The target was a late embryogenesis abundant protein from cotton (Gossypium), of the LEA-2 subgroup, and its sequence may represent a single domain.

Target sequence: MEIEDISMNFNVTSSQIHKIFTFFLPKVHFFSMPITGYPVHNVNGCAPPPPAPSATACPYRVTATWNSQFQVSNPNKKLSITYADVVSSVFHKDYFLTETTIVPFLQGTGDVRTLDASFSLADSFVEGKVVDAMNGERSRGEVKFNVGMVADVVFRYSGWRGRRRVLRVWCGDVTLAGSSGRMTGGPKRCLVG

The site lay mainly across β-strands, with nonpolar and charged side chains side by side, and it faced a helical minibinder of 63 residues.

Starting binder: MNASEEIEFLYFVLRSVILRFKKKIKESGGNPEKFREALEEFAEELKEVFRLMEKFMEEELEE

Structure prediction before any mutation:
Amino acid sequence: MEIEDISMNFNVTSSQIHKIFTFFLPKVHFFSMPITGYPVHNVNGCAPPPPAPSATACPYRVTATWNSQFQVSNPNKKLSITYADVVSSVFHKDYFLTETTIVPFLQGTGDVRTLDASFSLADSFVEGKVVDAMNGERSRGEVKFNVGMVADVVFRYSGWRGRRRVLRVWCGDVTLAGSSGRMTGGPKRCLVG
Amino acid sequence: MNASEEIEFLYFVLRSVILRFKKKIKESGGNPEKFREALEEFAEELKEVFRLMEKFMEEELEE
């Protein structure tokens, strides 16, 4: 009998790990029940102090909430996955807006878990060109956001030590209706790496 | 089909790898063992970035 579980350390090559069992990254789908689009920018707070050069960009203050859900599936037949230091982030294009922490959790083999992530901006500065872009999209009927996640994961077989990895998830072009703030379409499959 | 999304993901991954490396270097505080660990982790993460890039390039070249 081979000592497969102990030989998952770095001196056990990836081919030996592959021989013992295949390990699969989690599958992630993003589906959201957003309650709020972002509300308003405050243009009146955008006056340069004297003596001021002409301002080319004026930061806005934004208050907004996203109430989002991930579905995370462990497709492994023999490995459980522990998730720690789970942080999810919202972007408009490449611009970081905000992030939230998700409570650590364990997924047994074949487990399917729903994660709730509540993102918020509270009177927060956002670049004026970003706010203008979001408002333009909203006026055209749909606003798009990108959602990322990073977690420290450990794949475990029974009681053995396990294999550590940083998991990264990208759910691009999450589209919200401008009027309702609700996600359009069905659940979105995310990229996982 | 979603080449633009794959590029955005690659950017997100690379940004995350770099930020985690910088944090680990800062936390090493001159300790040689912690510094070595940070470099080894960074190298392993970069290998995974390259594998991800290769995967996406192969998907884009399939007809």

Below, residues numbered up to 63 belong to the binder, and all higher numbers to the target. All structures and outcomes were computed, and none was checked by experiment. Each trial edited the baseline, the best design so far.

The first trial made E6K/F9M/F12R/S16D, and against the starting baseline its predicted hold was far looser. No reliable pose emerged. On the binder's first helix, F9 had covered the target's R168–W170 and L191–G193, while F12 had lain against F91, G148–V150 and W170. Removing both rings and putting a charge into that largely nonpolar patch probably cost much.

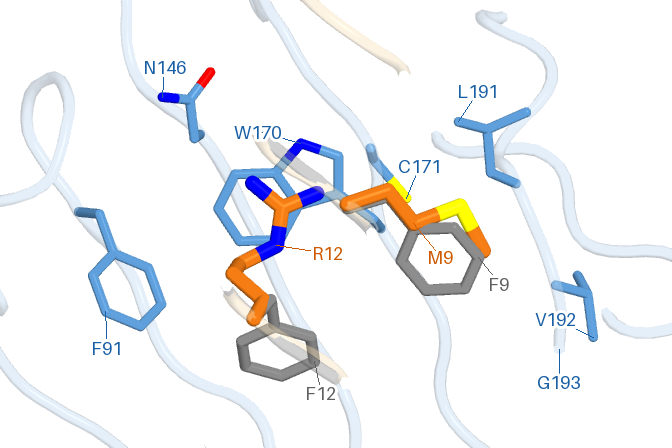
F12R and F9M laid onto the earlier pose near F91, W170 and L191, with old side chains gray, new ones orange and target residues blue. Throughout, dashed lines are the polar contacts of just the one model drawn; the text follows the consensus of the predictions, so the two can differ.

M1F/V13S/F56Y was likely an improvement. In the binder's terminal loop, M1 had made no lasting contact, whereas F1 lay against the target's R189, C190 and L191. S13 only grazed R168, which V13 had pressed against, and Y56 brushed L191. The added aromatic surface at position 1 was a plausible cause, though it was not tested alone. All three edits entered the baseline.

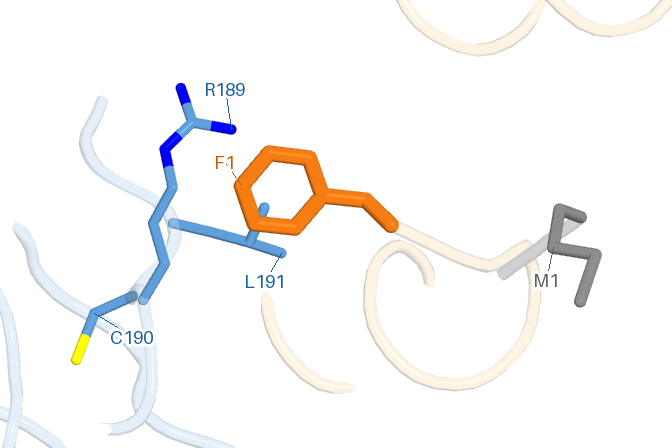
M1F beside R189, C190 and L191, with the old binder laid onto the new pose.

The variant E5W/E8R/F12W/R15V was predicted to be strongly destabilizing for binding. W12 kept the contacts of F12, reached S89 and hydrogen-bonded to the V169 backbone, but the pose shifted. E5 had supplied a hydrogen bond to G172 and a salt bridge to K188, and E8 a hydrogen bond to W170. These vanished, as did the bridge from E48 to R165, so the larger ring's gains came amid polar losses.

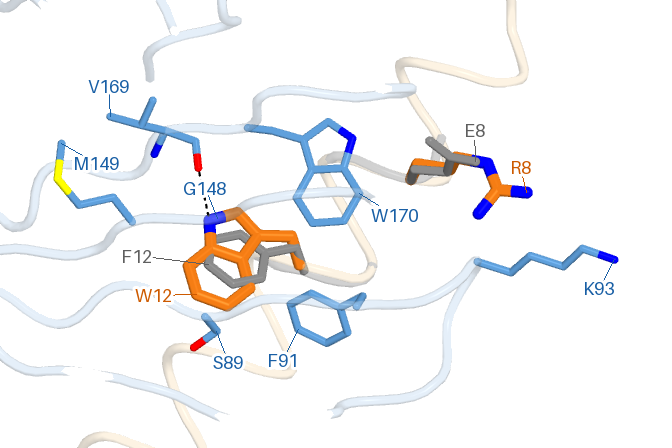
F12W and E8R among F91, K93, V169 and W170.

With F12I/R15Q/E45L/E48A, predicted binding went down sharply, and no dependable pose was found. The edits removed the ring at position 12, replaced the arginine resting on F91, and stripped the second helix of the acids that had paired with R168 and R165. Any of these could have contributed.

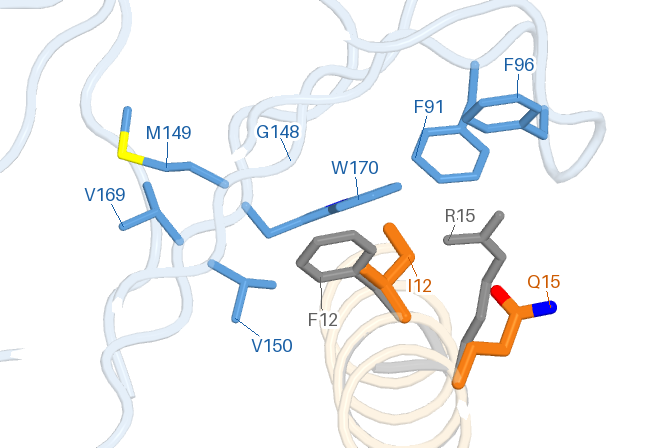
F12I and R15Q laid onto the earlier pose near F91, F96 and W170.

When the binder was modified by F9Y/R15A/R20Y, its modelled affinity fell steeply, again without a credible pose. Tyrosine added a hydroxyl to the closely surrounded ring at position 9, alanine lacked the reach of R15 toward F91, and Y20 could not replace the salt bridge from R20 to D152.

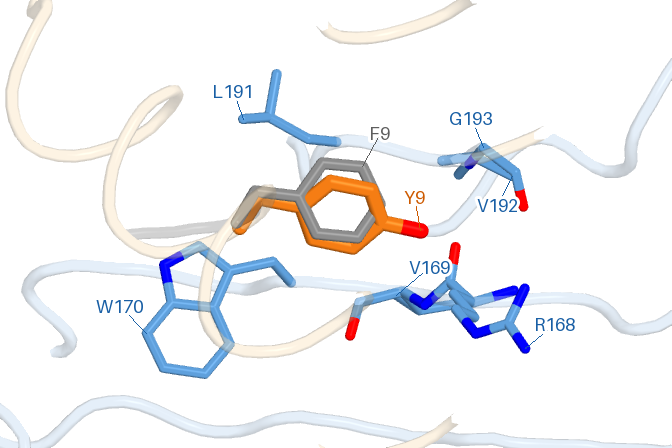
F9Y laid onto the earlier pose near R168–W170 and L191–G193.

The E6R/E8R/E45F change decreased predicted affinity. R8 formed a salt bridge with the target's D94 but gave up the hydrogen bond to W170, and R6 remained peripheral. F45 still touched V166 but could not pair with R168, which turned to E48. Meanwhile E5 lost its packing against G172 and L191. The new charge pairs apparently did not repay the losses.

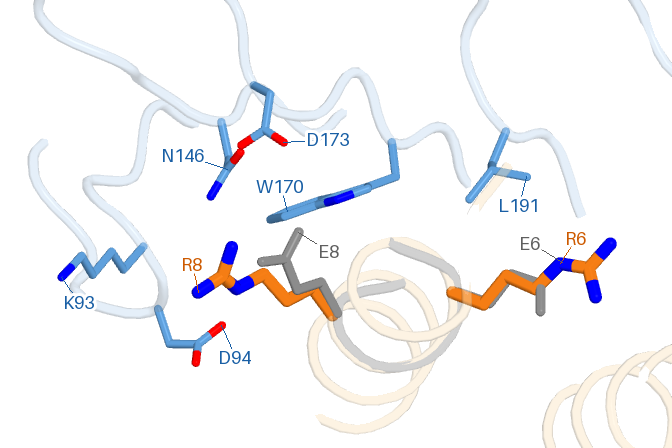
E8R and E6R near D94, W170 and L191.

Judged against the baseline, E5N/F12M/E48D had a looser predicted hold. M12 touched F91 and W170 but no longer G148–V150, suggesting that a flexible chain filled this patch less well than a flat ring. N5 traded its links to G172 and K188 for a hydrogen bond to W170, while E8 lost its own. D48 preserved the bridge to R165.

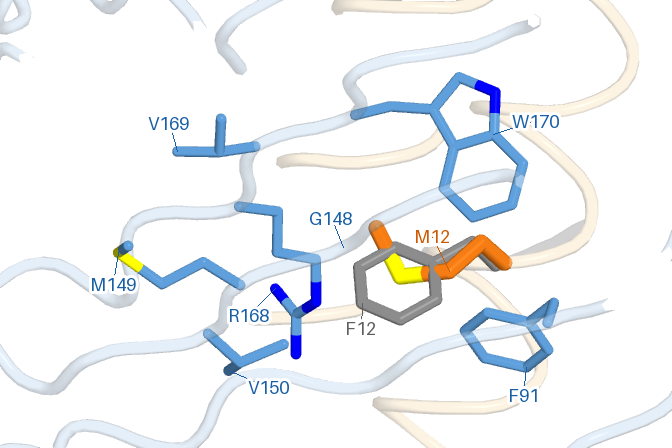
F12M beside F91, G148–V150 and W170.

E8T/F12L/S13Q was likely a major setback, and it yielded no trustworthy pose. Leucine kept position 12 nonpolar but lacked the breadth of phenylalanine. The edits also replaced the glutamate bonded to W170 and lengthened the side chain beside R168, so the cause could not be singled out.

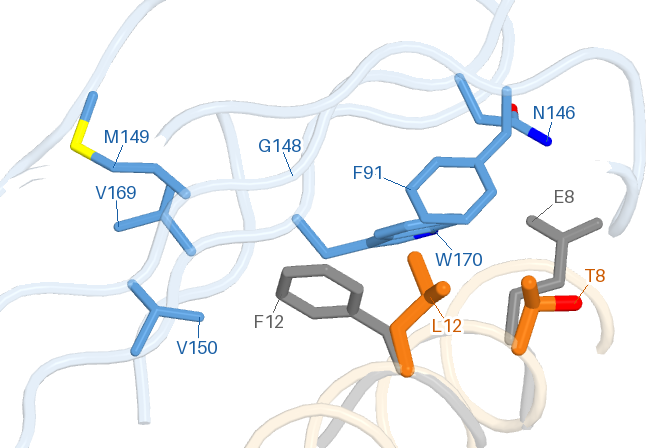
F12L and E8T laid onto the earlier pose near F91, V150 and W170.

The variant E6M/E8F/R15I/E45S was computed to destabilize binding. F8 spread across K93, D94 and W170 but could not hydrogen-bond as E8 had, and M6 barely reached L191. I15 lost contact with F91, and S45 gave up the salt bridge to R168. Added nonpolar bulk at the edge seemed a poor exchange for these interactions.

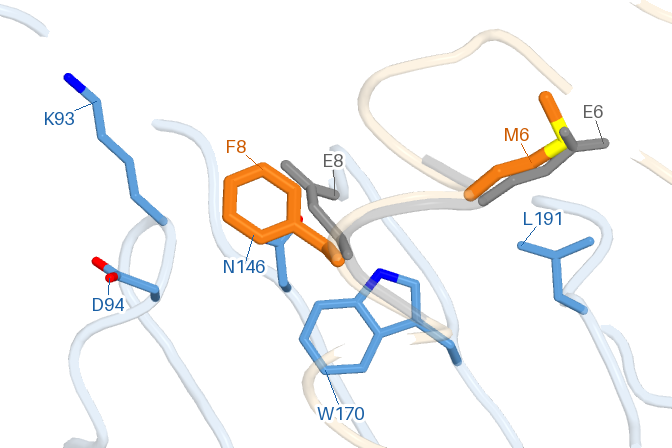
E8F and E6M near K93, D94, W170 and L191.

With E6K/E8D/E41D/L52V, predicted binding went up. V52, on the second helix, met the target's G193, which L52 had not, and E48 settled against R165. K6 remained marginal, and D41 stayed clear of the target. D8 still touched W170 without the hydrogen bond, and E5 lost its links to G172 and K188, so the contacts did not fully explain the gain. All four edits were carried into the baseline.

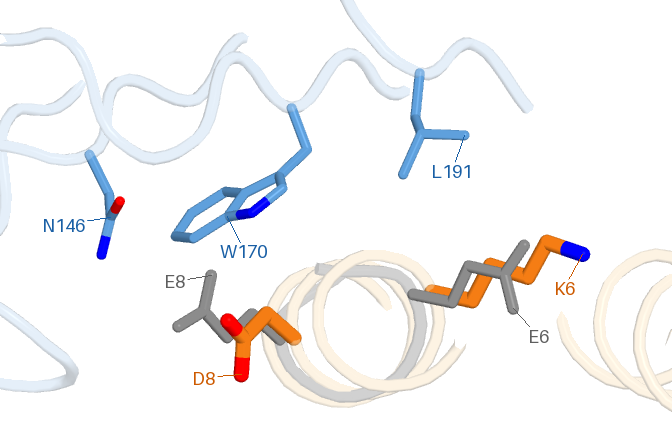
E8D and E6K near N146, W170 and L191.

After modification by R15K/E40D/E48Q, modelled affinity held about steady. K15 only skimmed F91 and D94, whereas R15 had rested on F91 and F96. Q48 stayed against R165 but lost the salt bridges to R165 and R168, and position 40 remained outside the interface. Those bridges therefore appeared dispensable here, perhaps because E45 could still pair with R168. The baseline was retained.

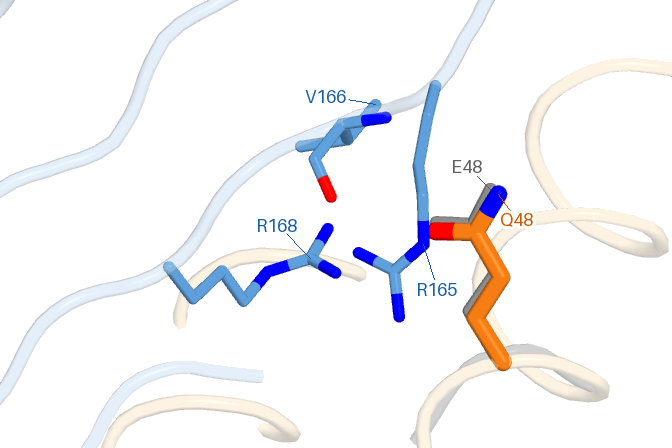
E48Q beside R165, V166 and R168.

Within the binder, F9Y/S13A/R15K/R20G decreased predicted affinity. Y9 gained a hydrogen bond to the G193 backbone but lost contact with V169 and V192. A13 changed little, and K15 left the target. G20 abandoned both D152 and V166, and glycine also tends to weaken a helix. Since R15K had been tolerated in the preceding trial, positions 9 and 20 were the likelier causes.

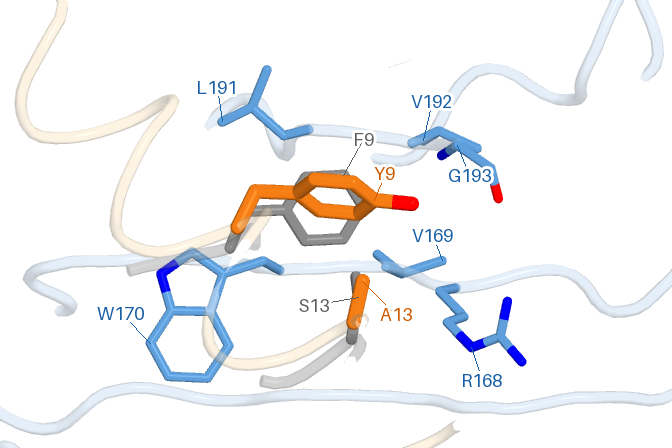
F9Y and S13A near R168–W170 and L191–G193.

The predicted hold of F1L/R20F/E45V/E48D was far looser than the baseline's. L1 retained only L191 of the stretch F1 had covered. F20 and V45 still touched V166, but their bridges to D152 and R168 were gone. D48 paired only with R165, and S16 lost its hydrogen bond to R168. Despite a new bridge from D41 to R164, nonpolar replacements seemed ill suited to this charged end of the site.

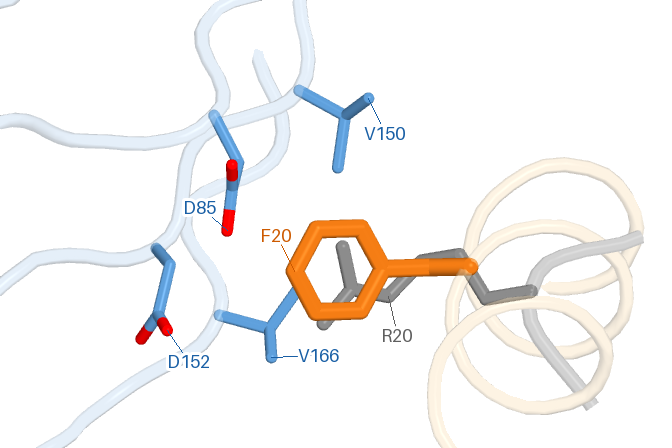
R20F beside V150, D152 and V166.

K6S/S13E/S16D was likely a severe setback, with no convincing pose. K6 and S13 had scarcely met the target, but S16 had hydrogen-bonded to R168. Acids might seem natural partners for that arginine, yet carboxylates are costly to bury, and the region may have lacked room or water for them. S16D had also been present in the first trial, though never alone.

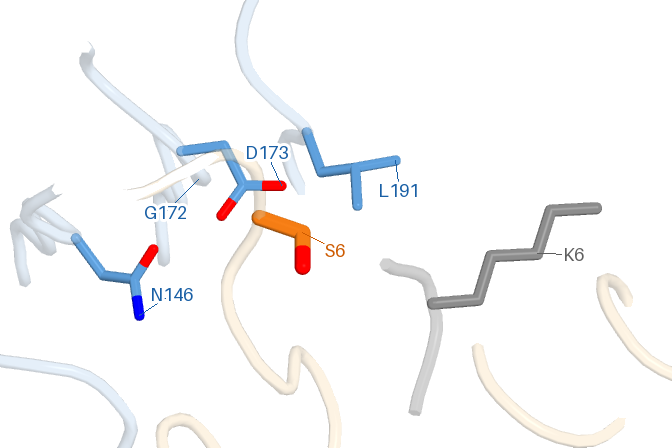
K6S laid onto the earlier pose near N146, D173 and L191.

The variant F1E/F12L/E48D was predicted to destabilize binding. E1 lost the contact with R189–L191, and L12 touched only W170, while R15 slipped off F91. D48 kept its bridge to R165 but not to R168. E5 regained its hydrogen bond to G172, which apparently could not offset the loss of two aromatic rings.

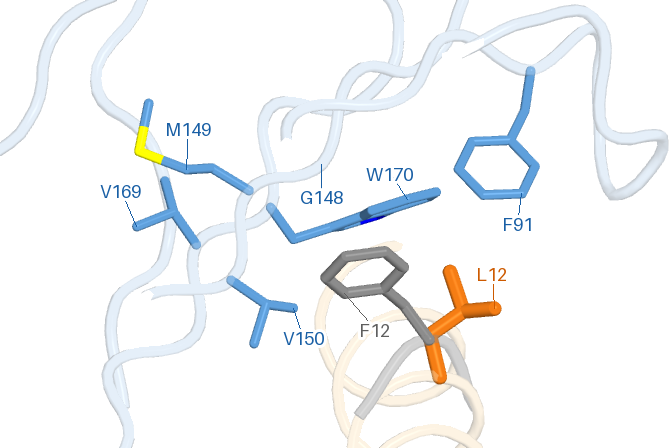
F12L beside F91, G148–V150 and W170.

With F1E/E5M/D8S/F12W, predicted binding went down. W12 again added S89 and a hydrogen bond to the V169 backbone, M5 lay against G172, D173 and L191, and S8 stayed on W170. E1, however, again had no stable contact. Losing F1 may have outweighed the gains, although a cost from tryptophan itself could not be excluded.

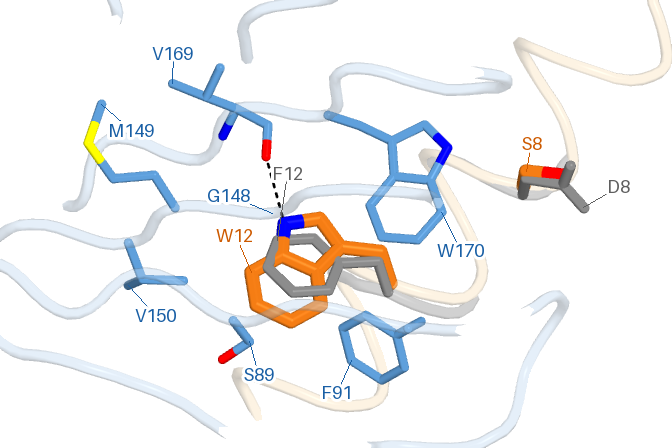
F12W and D8S near S89, F91, V169 and W170.

The best design overall came from the tenth trial. It combined M1F/V13S/F56Y with E6K/E8D/E41D/L52V, had a confidently modelled interface, and was predicted to bind better than the start.

Final binder: FNASEKIDFLYFSLRSVILRFKKKIKESGGNPEKFREALEDFAEELKEVFRVMEKYMEEELEE

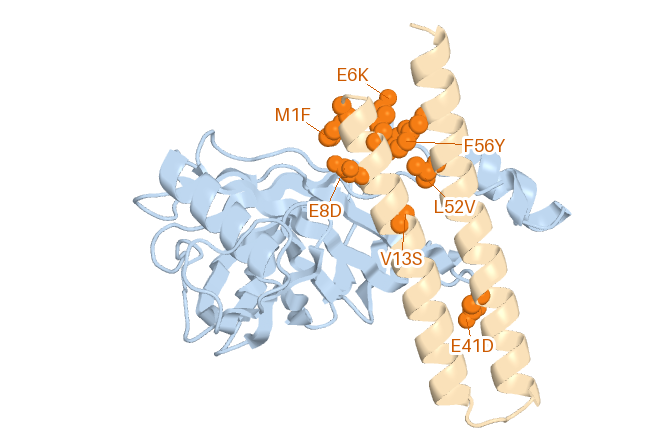
The whole final complex, with the target pale blue, the binder pale orange and side chains that differ from the start as orange spheres.

For this target, the predictions favored an aromatic core on the binder's first helix: F9 across R168–W170 and L191–G193, and F12 against F91, G148–V150 and W170. Every variant that replaced either fared worse, although always alongside other edits. The favored design extended this surface with F1 on R189–L191, V52 on G193, a short acid at position 8 beside W170, and the long side chain of R15 over F91 and F96.

At the charged end, the predictions favored a small neutral hydrogen-bonding residue at position 16 and an acid at 45, both facing R168, with arginine at 20 opposite D152. E48 paired with R165 and R168, but glutamine appeared tolerable there. They weighed against acids at positions 1 and 16, nonpolar replacements at 20 and 45, and giving up either central phenylalanine, even for a ring that made additional contacts.